Q: The target is a nucleotidyltransferase domain protein from Acididesulfobacillus acetoxydans.

Target sequence: MLAFEAEIADITRQIGERFNPEQVYLFGSCAKGWAHSRSDIDLCIIMPTRDKRVLVRDMLLELNYERDVDIVVYTPEEWSKHSQDPSTFANVIRRTGVKLRG

Starting nanobody, numbered sequentially along the chain: QVQLQESGGGLVQAGGSLRLSCAASGRTESLFSMGWFRQAPGKEREFVAAVYLKYGITYYADSVKGRFTISRDNAKNTVFLQMNSLKPEDTAVYYCAGGENPYSPVDESYYDYWGKGTQVTVSS

Computed backbone of the complex, before any changes:
């Protein structure tokens, strides 16, 4: 059964089509194989933005999804700066997440 | 939009323990991380410990690893710092900090909200 996998693939497709991010990672319980029926889909989006809160709000309003989705955003500059530093949250995502796009 | 209130500081002898608390109020759903920094007189404020609230991932300064434990009660938006095996060099004002963005936990410039601090004094 691939219900989470199919739903994740579909939301990733929608994000690609509507927002064209540079990279997308799945992280959290779904990426670790710990997901249960009430788990969120945790996505990390790497793309340019002037306001991450507005971008996240727009994504959550425009995307079609049934499961709760949480979105974390880095600009490409921030991702480049932080993802290689083991003391950062970006590094946790890079090490333990699954790259879905980019 | 978010207020942070520290408590639990005080005077303790070397080798003793203290437990600090930081309660977040206001628009706490915007918080991604909470952490502790400390500042001794005449020194710059330095990172102590942090936790990413949803994910439970923790970070510690090398000087406190194995002695301090950060934990959280997400139902009440409260974080705790259990400080064991205290040393005189742990003497400082301890500040609770909260951040809305998932940047580096060790860089104070990435934290948006700060408490007023609580004094911890470790006598020899």
């Amino acid at each position: 059964m691939l219900a989470f996998e199919a739903e994740i693939a579909d939301i990733t497709r929608q994000i690609g089509e509507r927002f064209n991010p540079e990279q997308v990672y799945l992280f959290g319980s779904c990426a670790k194989g710990w997901a249960h029926s009430r788990s969120d889909i945790d996505l990390c989006i790497i793309m340019p933005t002037r306001d991450k809160r507005v971008l996240v709000r727009d994504m959550l309003l425009e995307l079609n999804y049934e499961r709760d989705v949480d979105i974390v955003v880095y600009t490409p500059e921030e991702w480049s700066k932080h993802s290689q530093d083991p003391s950062t949250f970006a590094n946790v995502i890079r090490r333990t997440g699954v790259k879905l796009r980019g | 939009q978010v207020q942070l209130q520290e408590s639990g500081g005080g005077l303790v002898q070397a080798g003793g323990s203290l437990r600090l608390s930081c309660a977040a109020s206001g628009r706490t759903e915007s918080l991604f991380s909470m952490g502790w920094f400390r500042q001794a007189p005449g020194k710059e404020r330095e990172f102590v410990a942090a936790v990413y609230l949803k994910y439970g991932i923790t970070y510690y300064a090398d000087s406190v690893k194995g002695r301090f434990t950060i934990s959280r009660d997400n139902a009440k938006n409260t974080v705790f710092l259990q400080m064991n095996s205290l040393k005189p060099e742990d003497t400082a004002v301890y500040y609770c900090a909260g951040g809305e963005n998932p940047y580096s936990p060790v860089d104070e410039s990435y934290y948006d909200y700060w408490g007023k601090g609580t004094q911890v004094t470790v006598s020899s």

All structures and binding outcomes here are computed predictions, not measurements.

The first mutation is Y103->F, in the binder's CDR3. The parent has no reliable placement on the target, so the tyrosine's contacts are unknown. Can this mutation be regarded as beneficial for engagement of the target?

A: No, it is predicted to be detrimental. The ring loses its hydroxyl, but the mutant cannot be placed reliably either, so no contact explains the loss.

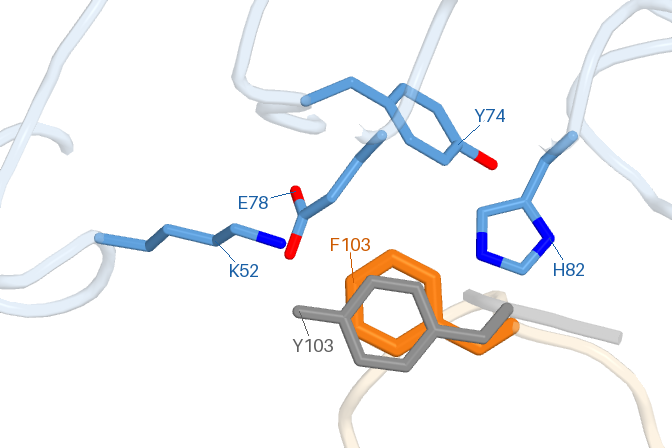
Y103->F near target K52, Y74, E78 and H82, with the old side chain in gray, the new one in orange and target residues in blue. Here and below, any dashes link polar atoms that lie close in one sampled model; some don't hold up in repeat predictions, and the text doesn't count them.

Q: Does R27->M + Y52->G, at binder positions in CDR1 and CDR2 with no known partners, reduce affinity for the target?

A: Yes, predicted affinity decreases. A positive charge and an aromatic ring disappear together, and with the binding mode still uncertain, neither can be singled out.

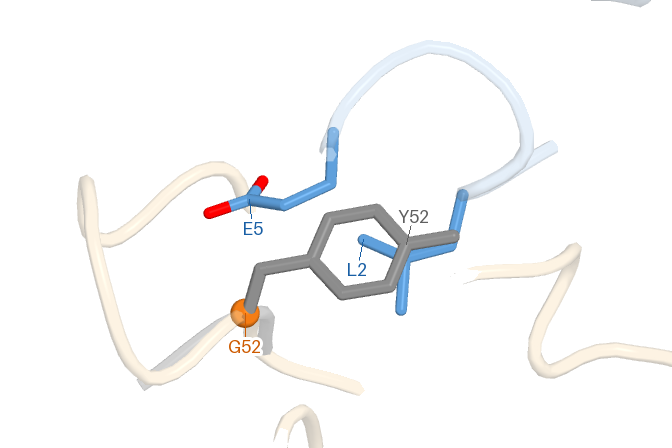
Y52->G with target L2 and E5, the old binder laid onto the new pose.

Q: How does binding shift, if at all, with Y52->R alone, at that same unplaced tyrosine?

A: It shifts downward in the prediction. A long, positively charged side chain seems a poor substitute for this ring, though there is no dependable pose to show why.

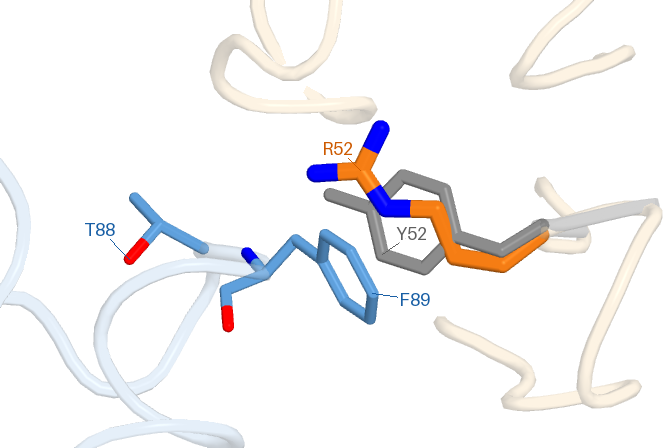
Y52->R beside target T88 and F89.

Q: Does the CDR2 mutant Y52->S + K54->R retain less affinity than the parent?

A: Yes, it is predicted to retain less. Serine removes the ring, while arginine keeps the lysine's charge in a bulkier form. The contacts are unresolved both before and after.

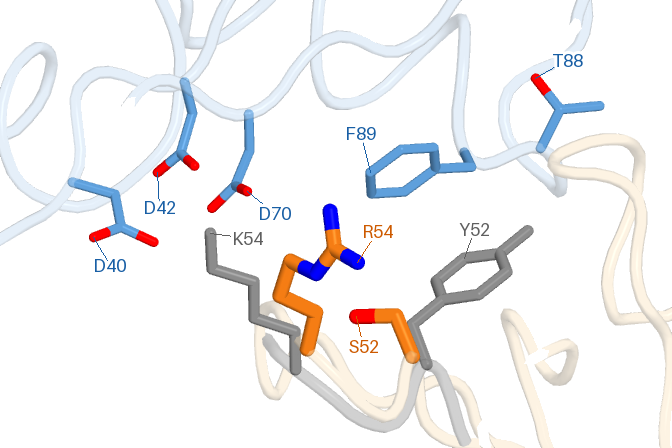
Y52->S + K54->R with target D40, D42, D70, T88 and F89.

Q: Can K54->E + S104->D, in CDR2 and CDR3, be regarded as beneficial? Neither old residue has an established contact.

A: No, the pair is computed to be detrimental. Both mutations make the loops more negative, which would be unwelcome near an acidic surface, but the placement is too uncertain to confirm that.

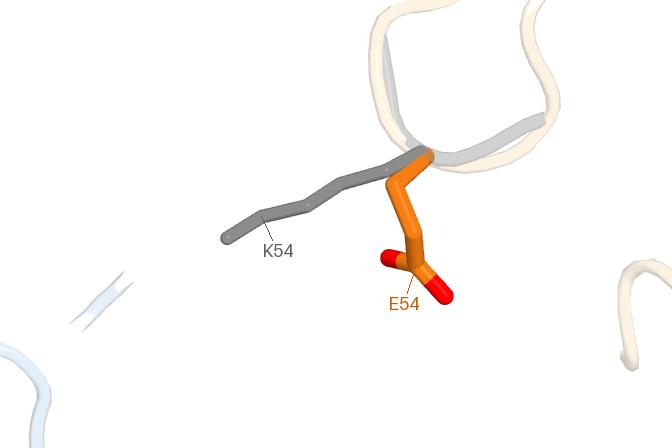
K54->E, the old binder laid onto the new pose, with no target residue close enough to draw.

Q: Does I57->L + Y110->K, again at CDR2 and CDR3 positions with undefined contacts, reduce affinity?

A: Yes, modelled affinity decreases. One mutation moves a hydrophobic branch and the other trades a ring for a charge. No clear interface emerges to tell their effects apart.

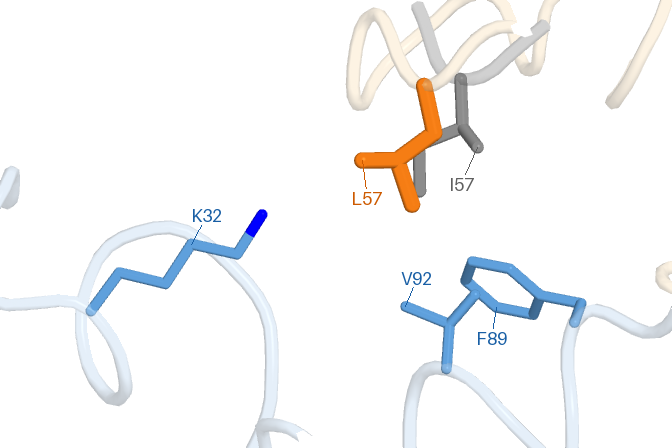
I57->L with target K32, F89 and V92.

Q: Can you tell me how binding shifts with Y55->R + I57->V, both in CDR2?

A: The predicted shift is downward. Both positions give up nonpolar surface that might be useful for packing, but that is a guess, since neither parent nor mutant docks convincingly.

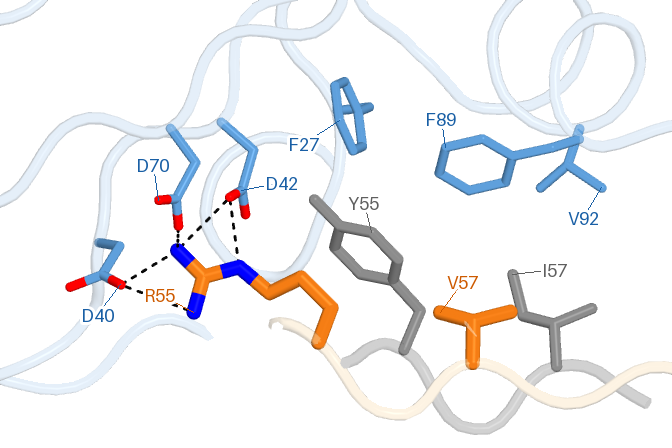
Y55->R + I57->V with target F27, D40, D42, D70, F89 and V92.

Q: P102->N replaces a CDR3 proline whose partners are unknown. Does this mutant retain less affinity than the parent?

A: No, it is expected to retain about the same. Asparagine is polar and allows the backbone more freedom, but the pose stays unsettled and the mutation is not carried forward.

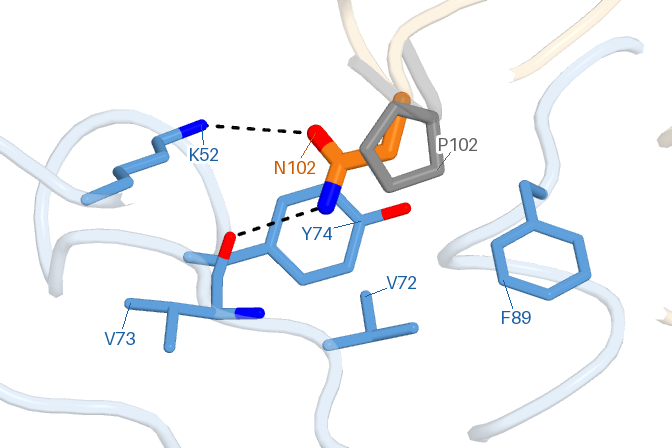
P102->N with target K52, V72, V73, Y74 and F89.

Q: Can R27->G + Y55->A, which trims unplaced side chains in CDR1 and CDR2, be considered beneficial?

A: No, it is predicted to be detrimental. Either large side chain could be missed, and glycine may also loosen CDR1. The structure is too uncertain to decide.

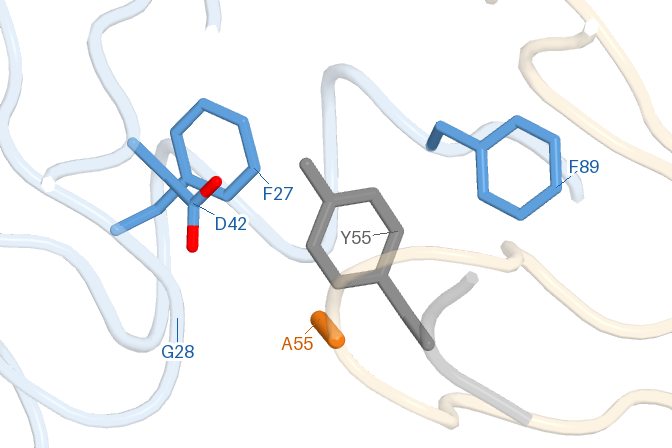
Y55->A with target F27, G28, D42 and F89.

Q: Does Y55->R + Y110->S, replacing tyrosines in CDR2 and CDR3, reduce the binder's affinity?

A: Yes, computed affinity falls. Losing aromatic surface is a possible cause, although no contacts can be assigned to the old or new residues. The starting nanobody remains the parent.

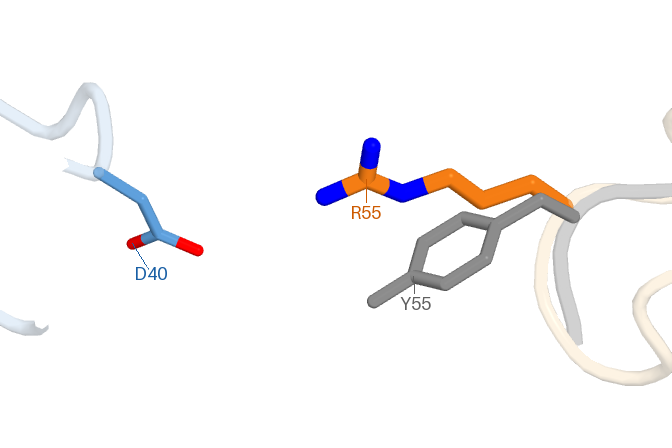
Y55->R with target D40, the old binder laid onto the new pose.

Q: How does binding shift, if at all, with Y52->F? This CDR2 tyrosine has no defined partner in the parent.

A: It shifts sharply upward in the prediction, and this mutant becomes the parent. The binder now has a well-defined pose, with its F52 resting against target F89.

Only a hydroxyl has been removed, so the likely explanation is that a fully nonpolar ring suits this hydrophobic spot. That also fits the poorer results for mutants carrying glycine, arginine or serine here, although only arginine appears without a second mutation.

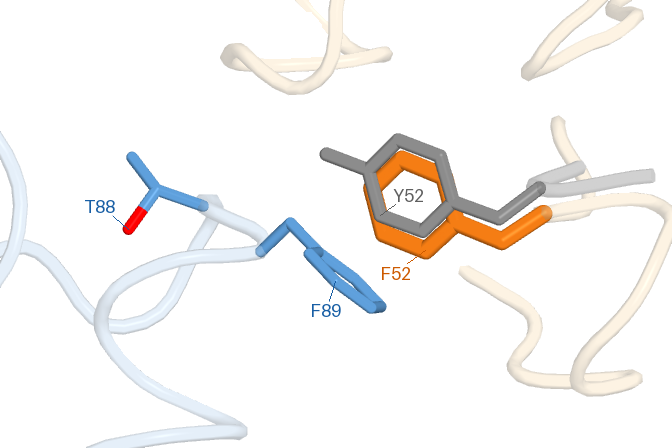
Y52->F beside target T88 and F89.

Q: In this parent's CDR3, P102 lies against target V72 and Y74, and its backbone hydrogen-bonds to Y74. Binder Y103 hydrogen-bonds to target K52 and E78 and leans on Y74 and E78. Does P102->S + Y103->F retain less affinity than the parent?

A: No, predicted affinity is about the same, so the parent stays. S102 keeps the backbone bond, adds another hydrogen bond to target Y74 and touches F89. F103 loses the hydroxyl's bonds but sits against target Y74, E78 and H82. Gains at one position may offset losses at the other.

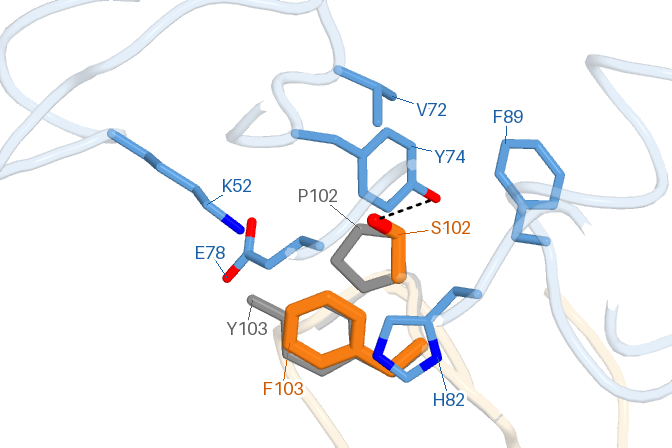
P102->S + Y103->F with target K52, V72, Y74, E78, H82 and F89.

Q: In CDR2, binder F52 contacts target F89, and binder Y59 rests on target S87. Can F52->Y + Y59->L be regarded as beneficial?

A: No, it is modelled as detrimental. The restored Y52 still meets target F89 and even hydrogen-bonds to its backbone, so the hydroxyl can be accommodated. However, L59 only grazes target P86 and S87, and binder Y55 loses its hydrogen bond to target D42. The new bond apparently fails to pay for a poorer fit along the loop, though the two mutations' shares cannot be separated.

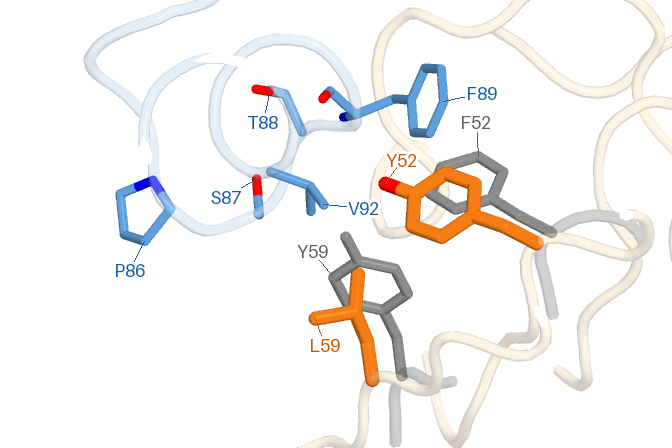
F52->Y + Y59->L with target P86, S87, T88, F89 and V92.

Q: Does Y103->F alone reduce this parent's affinity? The tyrosine still bonds to target K52 and E78, with its ring against Y74 and E78.

A: Yes, predicted affinity drops steeply, and the binder no longer has a trustworthy placement. With proline at 102, the hydroxyl's bonds seem to be an important anchor for CDR3. The same mutation is tolerated alongside P102->S, which suggests that serine compensates, perhaps through its extra bond to target Y74.

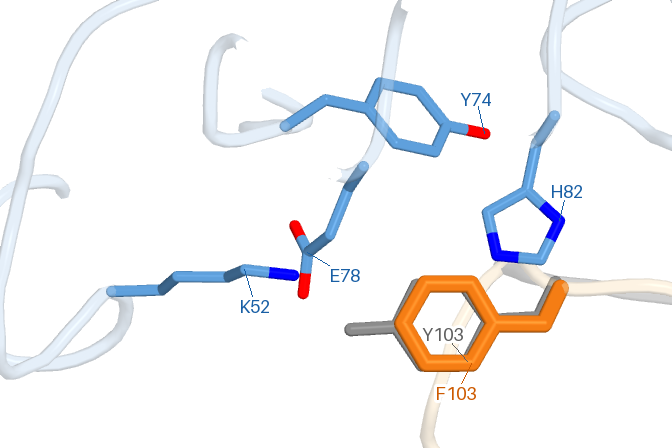
Y103->F with target K52, Y74, E78 and H82.

Q: Binder Y55, in CDR2, nestles against target F27, D42 and F89 and hydrogen-bonds to D42. Binder E100, in CDR3, makes no consistent contact. How does binding shift with Y55->W + E100->Y?

A: It shifts far downward in the prediction, and the pose becomes uncertain. Tryptophan is larger and lacks the hydroxyl, so it may fit poorly where tyrosine serves both aromatic and acidic neighbors. The mutants with arginine or alanine at 55 also fare worse, but each carries another mutation, and here E100->Y could be responsible too.

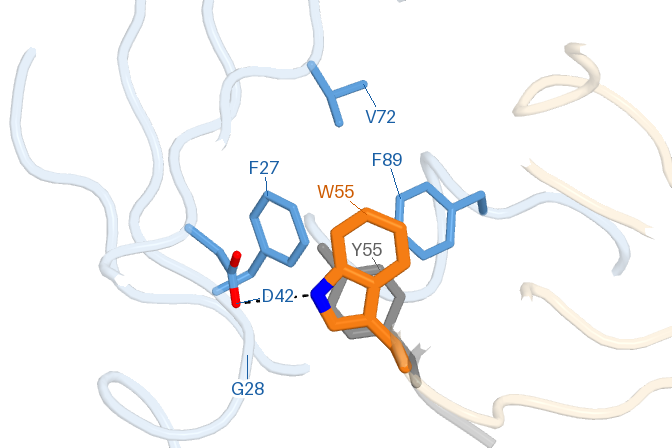
Y55->W with target F27, G28, D42, V72 and F89.

Q: In CDR3, P102 contacts target V72 and Y74, with a backbone bond to Y74, while binder P105 just brushes target S87. Does P102->S + P105->A retain less affinity than the parent?

A: No, it is predicted to hold more, and both mutations join Y52->F in the new parent. S102 again keeps the backbone bond, adds a hydrogen bond to target Y74 and contacts F89. A105 forms a backbone-to-backbone hydrogen bond with target S87, and binder F52 now also reaches target T88.

Proline restricts the backbone and has no amide hydrogen to donate, so replacing it may let the loop settle and pair with the target. The gain belongs to the two mutations together.

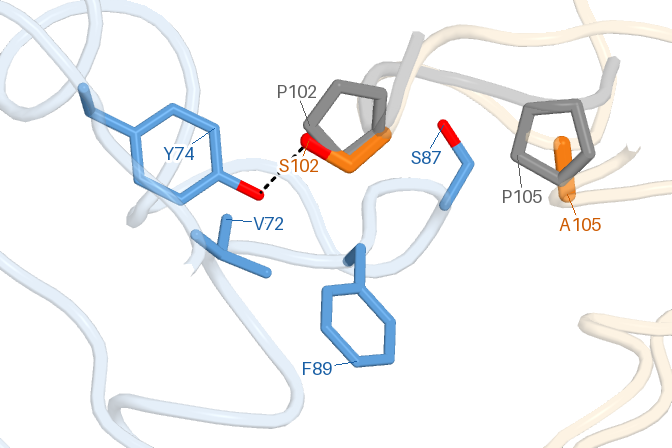
P102->S + P105->A with target V72, Y74, S87 and F89.

Q: Binder G99, in CDR3, has no lasting target contact. Y103 now hydrogen-bonds to target K52 and E78, lies against Y74, E78 and H82, and pairs its backbone with that of F89. Can G99->A + Y103->F be regarded as beneficial?

A: Yes, it is predicted to be beneficial, and both mutations are kept. F103 gives up the hydrogen bonds to target K52 and E78 but preserves the ring contacts and the backbone bond to F89. With S102 and A105 holding the loop, the hydroxyl is plausibly dispensable.

A99 makes no consistent contact either, so the contacts do not explain the gain. Alanine might stiffen the base of the loop, but neither mutation can be credited alone.

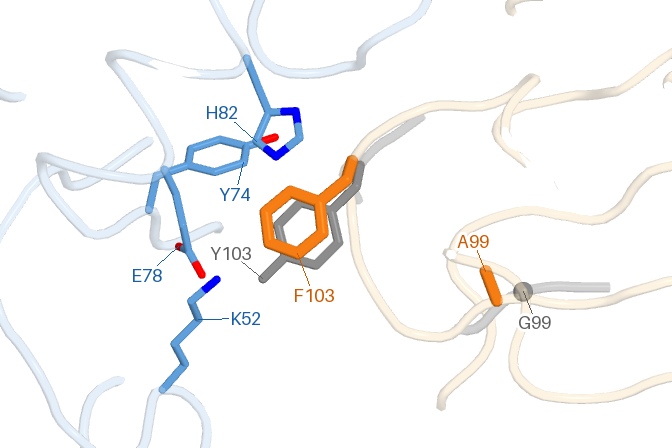
G99->A + Y103->F with target K52, Y74, E78 and H82.

Q: Which design is best overall?

A: The one carrying Y52->F + G99->A + P102->S + Y103->F + P105->A. It is predicted to bind far better than the starting nanobody, and its interface is modelled with confidence.

Final sequence: QVQLQESGGGLVQAGGSLRLSCAASGRTESLFSMGWFRQAPGKEREFVAAVFLKYGITYYADSVKGRFTISRDNAKNTVFLQMNSLKPEDTAVYYCAGAENSFSAVDESYYDYWGKGTQVTVSS

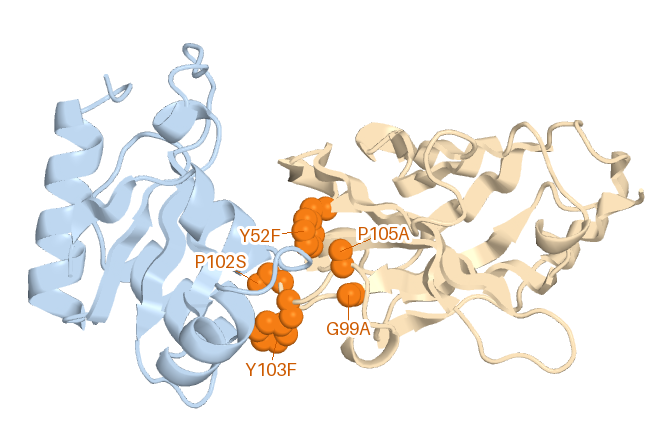
The whole final complex, with the target in pale blue, the binder in pale orange and the side chains that differ from the start as orange spheres.

Q: What does this target want from a binder?

A: The predictions favor aromatic rings around target F89, supplied by binder F32, F52 and Y55. Phenylalanine at 52 has the clearest support, since that mutation alone brings a large gain. Nearby, the target's acidic patch is met by a positive charge and a hydroxyl: binder K54 forms salt bridges with target D40, D42 and D70, and binder Y55 hydrogen-bonds to D42.

In CDR3, they favor small residues that allow hydrogen bonding, arranged around a ring at 103. Binder S102 bonds to target Y74, binder S104 and the A105 backbone bond to target S87, and binder F103 covers target Y74, E78 and H82. Further packing comes from binder I57 on target V92, binder Y59 and V106 on target S87, and binder Y110 on target H82.

The predictions argue against giving up the ring at 52. Less firmly, because the evidence comes from paired mutations, they disfavor an acidic residue at 54, replacing Y55, or keeping both prolines at 102 and 105. Position 103 depends on its neighbors: avoid removing its hydroxyl while proline occupies 102, since phenylalanine is tolerated there only in the mutants that also carry S102.